Editing a nanobody against an AraC effector-binding domain-containing protein

The target is an AraC effector-binding domain-containing protein from Eubacteriales.

Target sequence: MWCTTYLKGIKELTATKKYDIQEKDLPEIPVYSIRKKIIEIPDELANLINTVFEEIISRGGNCSGSPILLYYKDVEFNTMEVDLEVALPVKDNALFNKVLPPVHAVSVIEHLDSNSNLEGAYTALYAWMKSNGYHPAYPIREIYSTDPQAISPEQLLVEIIIPLKREHD

Starting nanobody, numbered sequentially along the chain: QVQLAETGGGLVQPGGARTLSCAASESVSSLNGMGWYRQAPGKPRELVAEIYKLGIIRYGDSLKGRFTISRDNAANTVNLQMNNLAPEDTALYYCNAYRLEYVLFKEYWGQGTQVTVSS

The two are predicted to dock like this:
Amino acid sequence: MWCTTYLKGIKELTATKKYDIQEKDLPEIPVYSIRKKIIEIPDELANLINTVFEEIISRGGNCSGSPILLYYKDVEFNTMEVDLEVALPVKDNALFNKVLPPVHAVSVIEHLDSNSNLEGAYTALYAWMKSNGYHPAYPIREIYSTDPQAISPEQLLVEIIIPLKREHD
Amino acid sequence: QVQLAETGGGLVQPGGARTLSCAASESVSSLNGMGWYRQAPGKPRELVAEIYKLGIIRYGDSLKGRFTISRDNAANTVNLQMNNLAPEDTALYYCNAYRLEYVLFKEYWGQGTQVTVSS
Repeated sequence: MWCTTYLKGIKELTATKKYDIQEKDLPEIPVYSIRKKIIEIPDELANLINTVFEEIISRGGNCSGSPILLYYKDVEFNTMEVDLEVALPVKDNALFNKVLPPVHAVSVIEHLDSNSNLEGAYTALYAWMKSNGYHPAYPIREIYSTDPQAISPEQLLVEIIIPLKREHD
Repeated sequence: QVQLAETGGGLVQPGGARTLSCAASESVSSLNGMGWYRQAPGKPRELVAEIYKLGIIRYGDSLKGRFTISRDNAANTVNLQMNNLAPEDTALYYCNAYRLEYVLFKEYWGQGTQVTVSS
């Protein structure tokens, strides 16, 4: 159940899956966030998410949206450590410690279950960027939510958002 | 799936006291937050008290000092001690919990228990 976005050795076999890729502009998002190098295992991810949550609570605040995972480079499966920022949106401007900037980006929404990974979705996004004259800008955002139409409440949606920069910038 | 069951409601005289209890189908120490909300007729649901996994406690703005929340790991309950009750405390009291399931906090509700303060 790891939030790993790229697996070494997975290739274009997933490229036959149709992805609904969206180019869009996203507004700024006030957040409370903590950036930390962690060992990429479920317990360390959960601990970091809860730490951010309870920091907001201890300051008298409330979260206003789904957790956002921020990656400052492409994720590589062959590393034990990941430089991860966990951001929880907040409504009260006295409680945020960061504002995620507005971005022009490309995104896709993927269903995540116990047997899924995000390799195919990332491959499709990178192929789209290359075909359209873009390079990724960082951080990459992964925004998780529940699928309101899902039969099982364990079924998650993840929106992968990659900010865009022109090839010649 | 977390199931929550409230007990302890009923009729109480003004100035009286009452303890509400919420049993959970999971270990209460494993939940990221657990506590109580209330809803009086014609009013929106409001926070009464909540206790979080690391022990932080939050009370509703107008309720601090009269109500005390505690976690009983042995009984696997979260309890709300209500003192000096007044007619404005008449409401349906709901147990609520948050649990981190993978990367999302999921919210769970009990069915509620009625507390009625009348002479």

All structures and binding outcomes here are computed, and none has been checked by experiment.

The first candidate is L54V/I56Y: a far worse binder by prediction than the starting design, which serves as the reference until something beats it. In the binder's CDR2, Leu54 rests against target Glu54 and makes a backbone hydrogen bond to it, while Ile56 touches target Ser58. The edited nanobody cannot be placed reliably, so its contacts cannot tell us which edit is responsible.

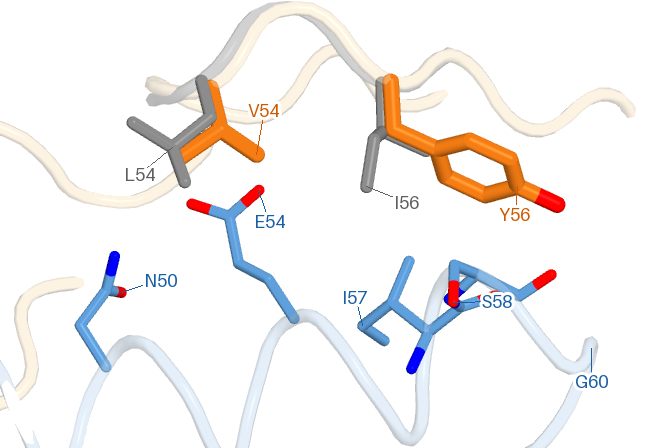
L54V/I56Y laid onto the reference pose, with old side chains gray, new ones orange, and target residues, including Glu54, Ile57 and Ser58, blue. The close-ups each come from a single predicted structure, whose polar contacts are dashed; the text follows the consensus of the predictions, so the two can differ.

L54E/L104V on the target: probable impairment, and a large one. Binder Leu104, in CDR3, normally lies against target Pro67, Tyr144, Ser145 and Leu156. Valine shortens that side chain, while the other edit puts a carboxylate next to target Glu54. Charge repulsion is a reasonable suspect, though no dependable pose emerges to confirm it.

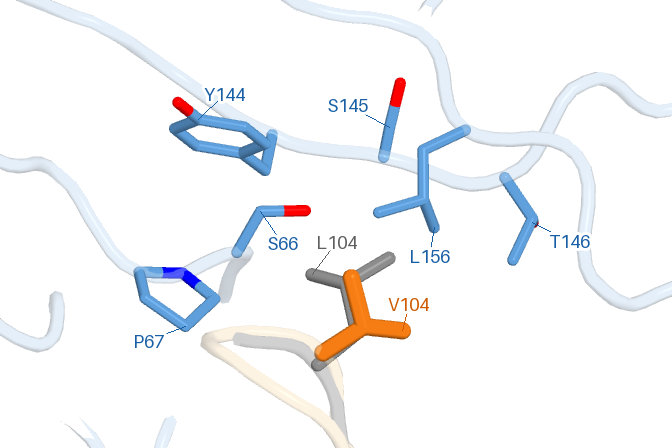
L104V laid onto the reference pose, near target Pro67, Tyr144, Ser145 and Leu156.

Try Y52F/I56V, and binding to the target holds about steady, per model. Binder Phe52 keeps the tyrosine's contacts with target Phe53 and Ile57 and adds Glu54, suggesting the hydroxyl is dispensable. Binder Val56 touches target Glu54 and Ile57 as well as Ser58. However, binder Arg58 and Lys106 lose their hydrogen bonds to the backbones of target Gly61 and Pro153, respectively. Gains and losses may cancel, and neither edit is kept.

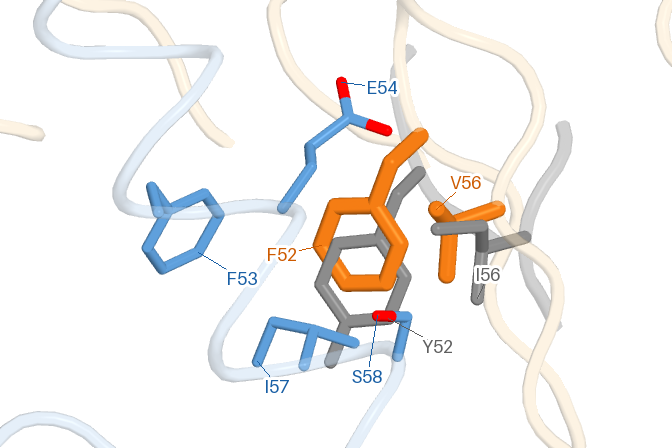
Y52F/I56V beside target Phe53, Glu54, Ile57 and Ser58.

Within the binder, the Y52T/L104V/K106H change sharply decreases predicted affinity. It removes the ring that covers target Phe53 and Ile57, trims the side chain beside target Tyr144, and replaces the lysine that bonds to target Pro153. With several contact points disturbed and no convincing complex, the blame cannot be divided.

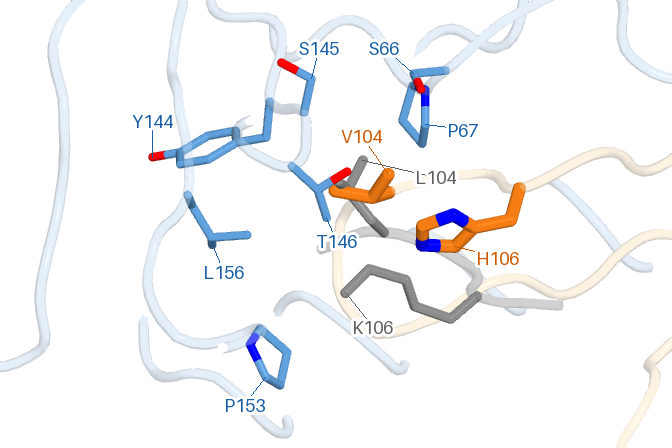
L104V/K106H near target Tyr144, Thr146, Pro153 and Leu156.

Y98L/Y102R: a better binder, as modelled. Binder Tyr98 has no consistent contact, whereas Leu98 reaches target Phe53. Binder Tyr102 lies against target Leu112, Tyr144 and Leu156; arginine keeps only Leu156 of these but adds a hydrogen bond to the backbone of target Glu154. Either the extra nonpolar cover on the target ring or the new polar bond could explain the gain. Both edits enter the reference.

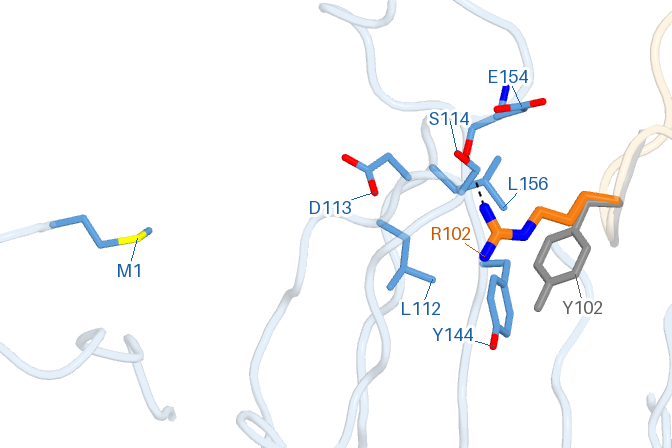
Y102R among target Leu112, Tyr144, Glu154 and Leu156.

L54R/L104V on the target: a predicted improvement. Binder Arg54 keeps the leucine's packing and backbone hydrogen bond with target Glu54 and adds a salt bridge to it, although binder Tyr52 and Ile56 lose touch with that glutamate. Binder Val104 retains target Tyr144, Ser145 and Leu156 while giving up Pro67 and Thr146.

L104V also appears in the poor L54E candidate, so the contrast suggests that charge at binder position 54 matters, with the caveat that the backgrounds differ. The reference now carries L54R/Y98L/Y102R/L104V.

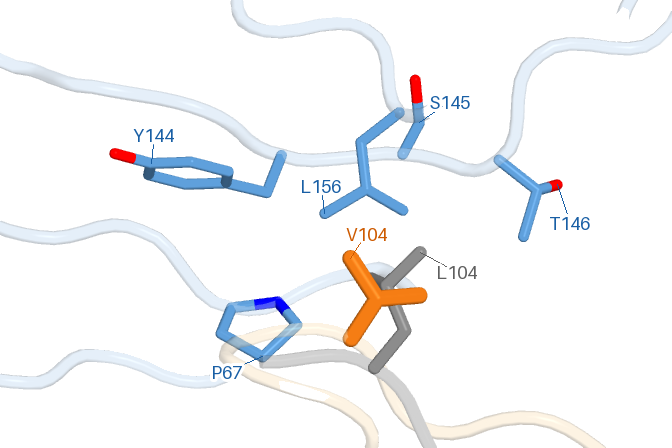
L104V beside target Pro67, Tyr144, Ser145, Thr146 and Leu156.

With R54L/V104T, binding drops steeply, per model. Leucine at binder position 54 still touches target Glu54, but the salt bridge goes, as do the backbone hydrogen bonds to that glutamate from both this position and binder Lys53. Binder Thr104 keeps target Tyr144 and Ser145 but loses Leu156. Threonine is shaped much like valine, with a hydroxyl in place of a methyl, which may suit that greasy neighbor poorly. Both edits plausibly cost something.

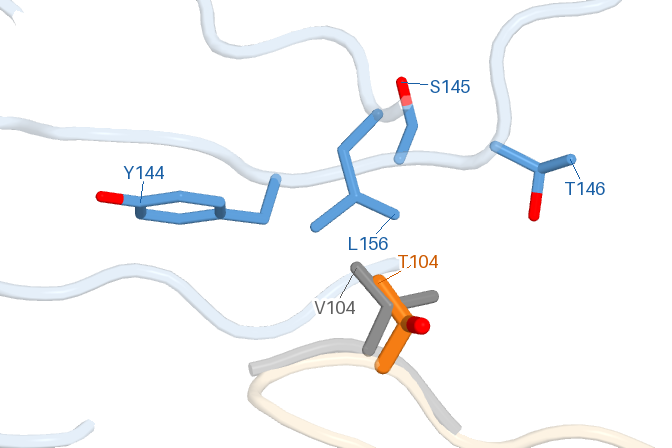
V104T beside target Tyr144, Ser145, Thr146 and Leu156.

The Y52W/L98F/L100Y change greatly decreases the binder's computed affinity. In the reference, binder Tyr52 and Leu98 share target Phe53, and binder Leu100 sits against target Ala46 and Ile49. After the edits the nanobody docks differently, with Trp52 on target Ala127, Phe98 on target Lys130, and Tyr100 against target Tyr126 and hydrogen-bonded to target Thr123. All three side chains grow, so the original site may lack room for them together.

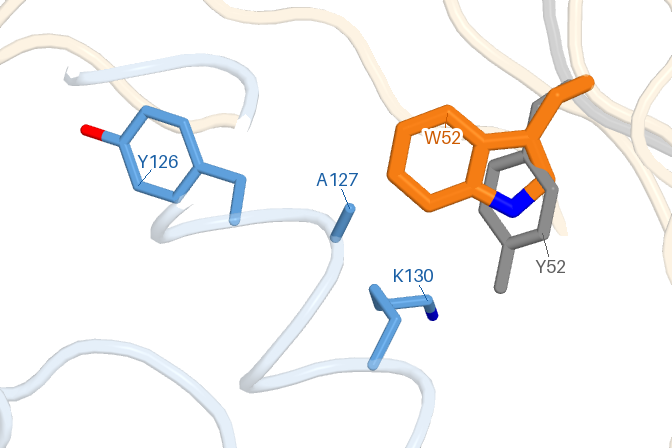
Y52W near target Tyr126, Ala127 and Lys130, with the old binder laid onto the new pose.

I56M/L100Y: a much worse binder in the prediction. A flexible methionine replaces the branched isoleucine by target Ser58, and a bulky phenol replaces the leucine by target Ala46 and Ile49. No trustworthy placement results. Tyrosine at binder position 100 is again part of a poor candidate, which hints at crowding without isolating it.

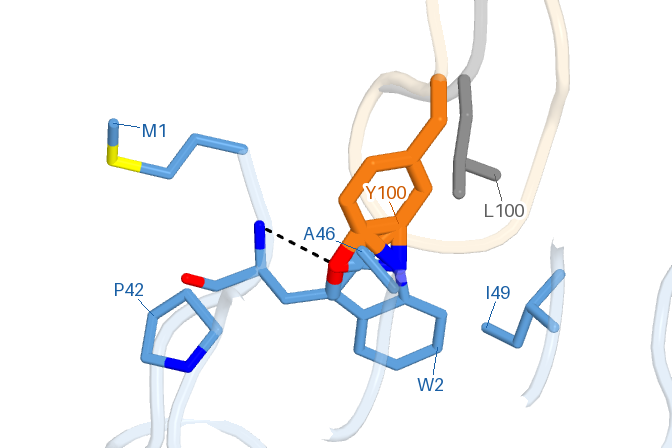
L100Y near target Pro42, Ala46 and Ile49.

For R102P/V104T, the prediction is severe impairment. In the current reference, binder Arg102 touches target Leu156, and its hydrogen bond goes to the backbone of target Asp113. Proline cannot donate that bond and also restricts the shape of CDR3, while threonine again brings a hydroxyl toward target Tyr144 and Leu156. These remain inferences, since the candidate has no well-defined bound position.

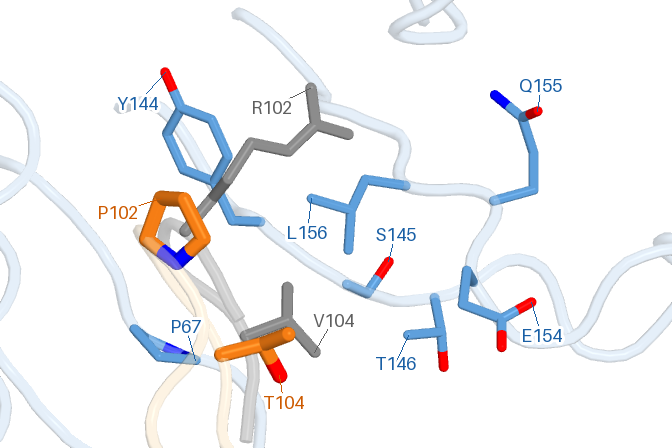
R102P/V104T near target Tyr144, Ser145, Glu154 and Leu156.

Try R58M/F105T, and modelled binding falls a long way. Binder Arg58 lies along target Ile57 and hydrogen-bonds to target Asn62 and the backbone of Gly61, while binder Phe105 covers target Ile49 and Phe53. Methionine lacks arginine's donors, and threonine offers far less nonpolar surface than a phenyl ring. Either loss might explain why no reliable complex appears.

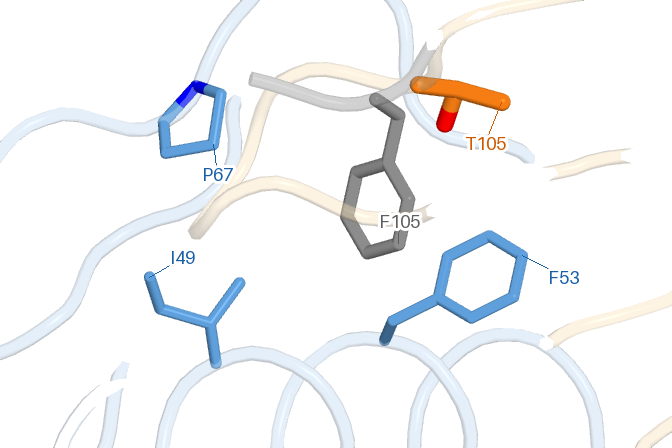
F105T laid onto the reference pose, beside target Ile49, Phe53 and Pro67.

Within the binder, R58D/V103T strongly decreases expected affinity. Asp58 keeps none of the arginine's contacts with target Ile57, Gly61 and Asn62, and binder Lys53 and Arg54 lose their backbone hydrogen bonds to target Glu54. Binder Thr103 still meets target Leu45, Ile49 and Tyr144, just as valine does. The visible damage is therefore in CDR2, although placing a hydroxyl among nonpolar residues may carry its own cost in lost bonds to water.

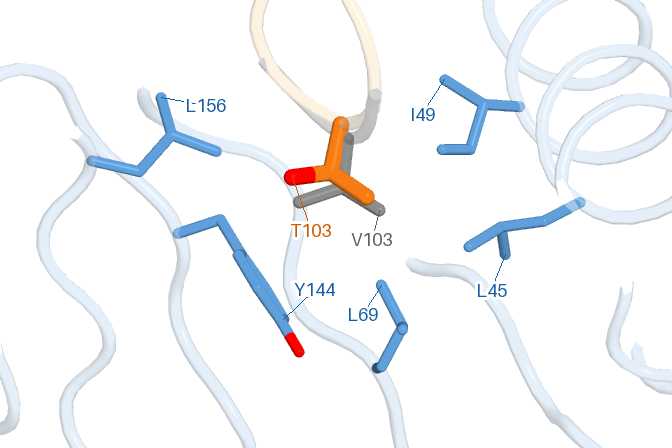
V103T among target Leu45, Ile49, Leu69 and Tyr144.

R54K/L100E: predicted to be a far worse binder. Binder Lys54 stays positive and touches target Glu54, yet the salt bridge and backbone hydrogen bond are gone, along with the bond from binder Lys53. Binder Glu100 keeps target Ala46 but trades Ile49 for Asn50, as might be expected of a charge avoiding a hydrophobic spot. New contacts from binder Asn32 to target Phe53 and from binder Phe105 to target Leu88 do not compensate.

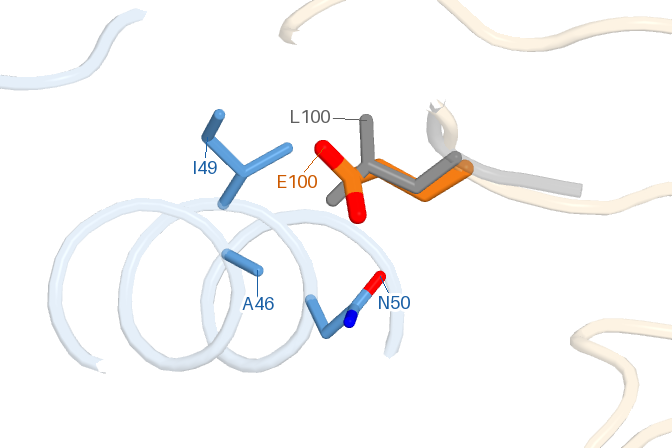
L100E beside target Ala46, Ile49 and Asn50.

R54K/R58T/L98F on the target: probable impairment, by a wide margin. Lysine offers target Glu54 fewer donors than arginine, threonine is probably too short to reach target Gly61 and Asn62, and phenylalanine adds bulk against target Phe53. The pose is too uncertain to show which of these matters most.

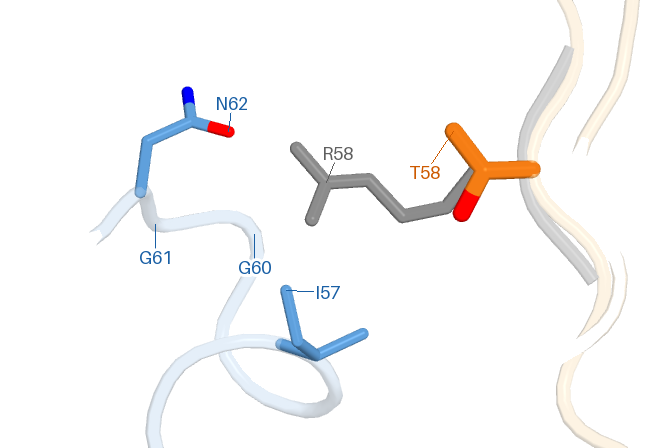
R58T laid onto the reference pose, near target Ile57, Gly61 and Asn62.

With S30D/Y52F/E101D, binding to the target rises, per model. Binder position 30, in CDR1, has no stable contact before or after. Binder Phe52 covers target Phe53 and Ile57 as tyrosine does, and binder Asp101 only grazes target Pro153 and Leu156, where glutamate grazes Leu156. These contacts do not explain the gain. All three edits are carried into the reference.

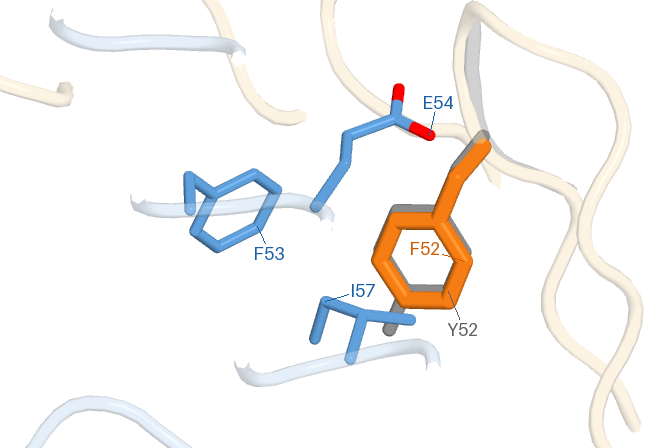
Y52F beside target Phe53, Glu54 and Ile57.

The R54S/R58L/L100V change cuts the binder's predicted affinity heavily. In the updated reference, binder Arg54 lies against target Thr51 and Glu54, with a hydrogen bond to the former and a backbone bond to the latter. The edits remove both CDR2 arginines and shorten the leucine at target Ala46 and Ile49. The nanobody relocates: Leu58 meets target Ala127 and Ser131, while Ser54 and Val100 merely brush the surface. Too little may remain to hold the original pose.

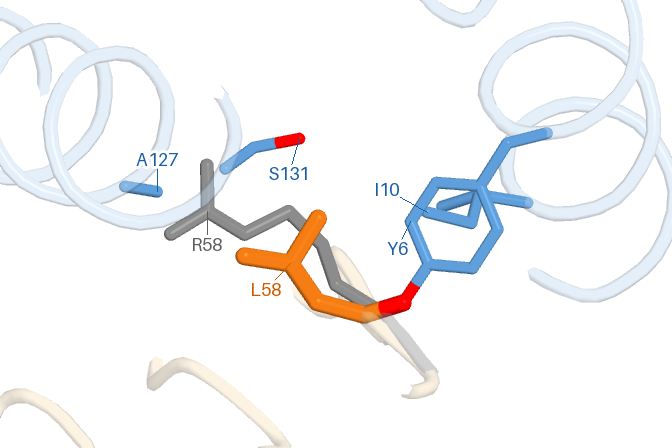
R58L near target Ala127 and Ser131, with the old binder laid onto the new pose.

R54V/L100G: a much worse binder, as computed. The docking shifts here too. Binder Val54 lies against target Tyr19, Gly120, Thr123 and Ala124 instead of Thr51 and Glu54, and binder Gly100 has no lasting contact to replace leucine's with target Ala46 and Ile49. Losing a polar anchor and a hydrophobic one together plausibly releases the original site.

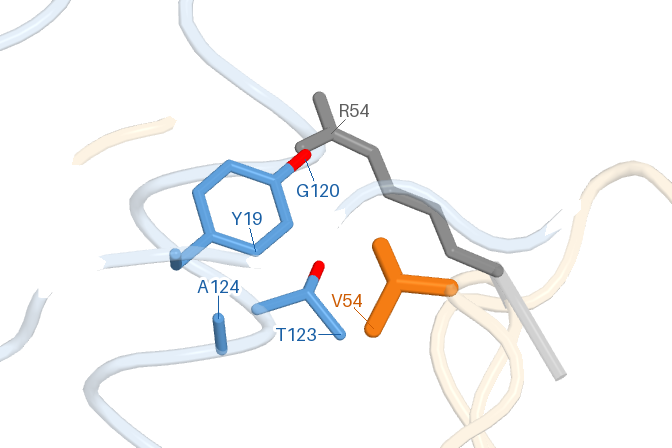
R54V near target Tyr19, Gly120, Thr123 and Ala124, with the old binder laid onto the new pose.

N32G/R58L on the target: a large predicted impairment. Glycine removes the CDR1 side chain that hydrogen-bonds to target Asn50. Leucine might still touch target Ile57, but it cannot reproduce arginine's bonds to target Gly61 and Asn62. No credible pose is found, which fits a role for these polar contacts without separating the two edits.

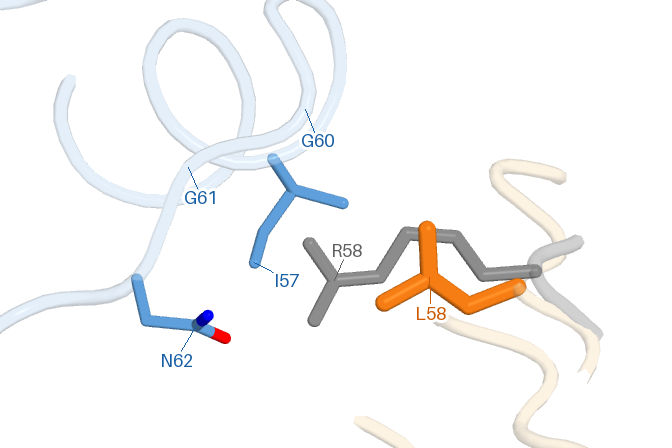
R58L laid onto the reference pose, beside target Ile57, Gly61 and Asn62.

The best design overall carries S30D/Y52F/L54R/Y98L/E101D/Y102R/L104V. It is predicted to bind far better than the start, and its interface is modelled with confidence.

Its sequence: QVQLAETGGGLVQPGGARTLSCAASESVSDLNGMGWYRQAPGKPRELVAEIFKRGIIRYGDSLKGRFTISRDNAANTVNLQMNNLAPEDTALYYCNALRLDRVVFKEYWGQGTQVTVSS

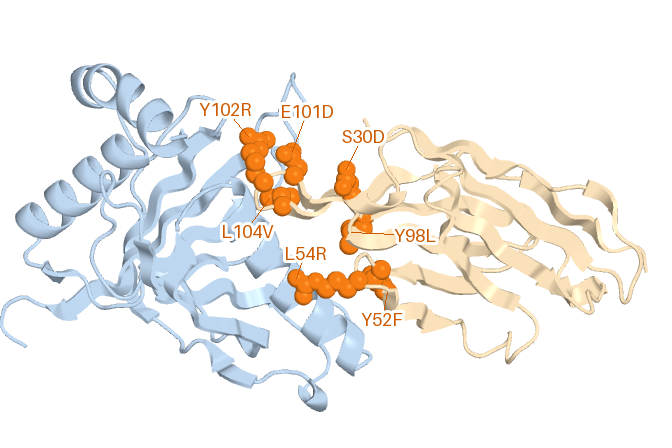
The whole final complex, with the target pale blue, the binder pale orange, and side chains that differ from the start as orange spheres.

The predictions favor a hydrophobic center laid over the target helix bearing Leu45, Ala46, Ile49, Phe53 and Ile57. On the binder, that means Phe or Tyr at 52, Phe at 105, and moderately sized aliphatic side chains in Leu98, Leu100 and Val103. Valine or leucine at 104 extends this surface onto target Tyr144, Ser145 and Leu156.

Around that center, they favor hydrogen-bond donors: binder Arg54 toward target Glu54 and Thr51, binder Arg58 toward target Gly61 and Asn62, binder Asn32 toward target Asn50, and binder Arg102 and Lys106 toward the target backbone at Glu154 and Pro153.

Every candidate that replaces binder Arg58 or Leu100 is predicted to be far worse, so those are the first residues to preserve. The predictions also disfavor candidates with acids at binder positions 54, 58 or 100, threonine at 52 or 103 to 105, added ring bulk at 52, 98 or 100, or even lysine in place of Arg54. Because the edits always come in combination, each of these single-position preferences is an inference.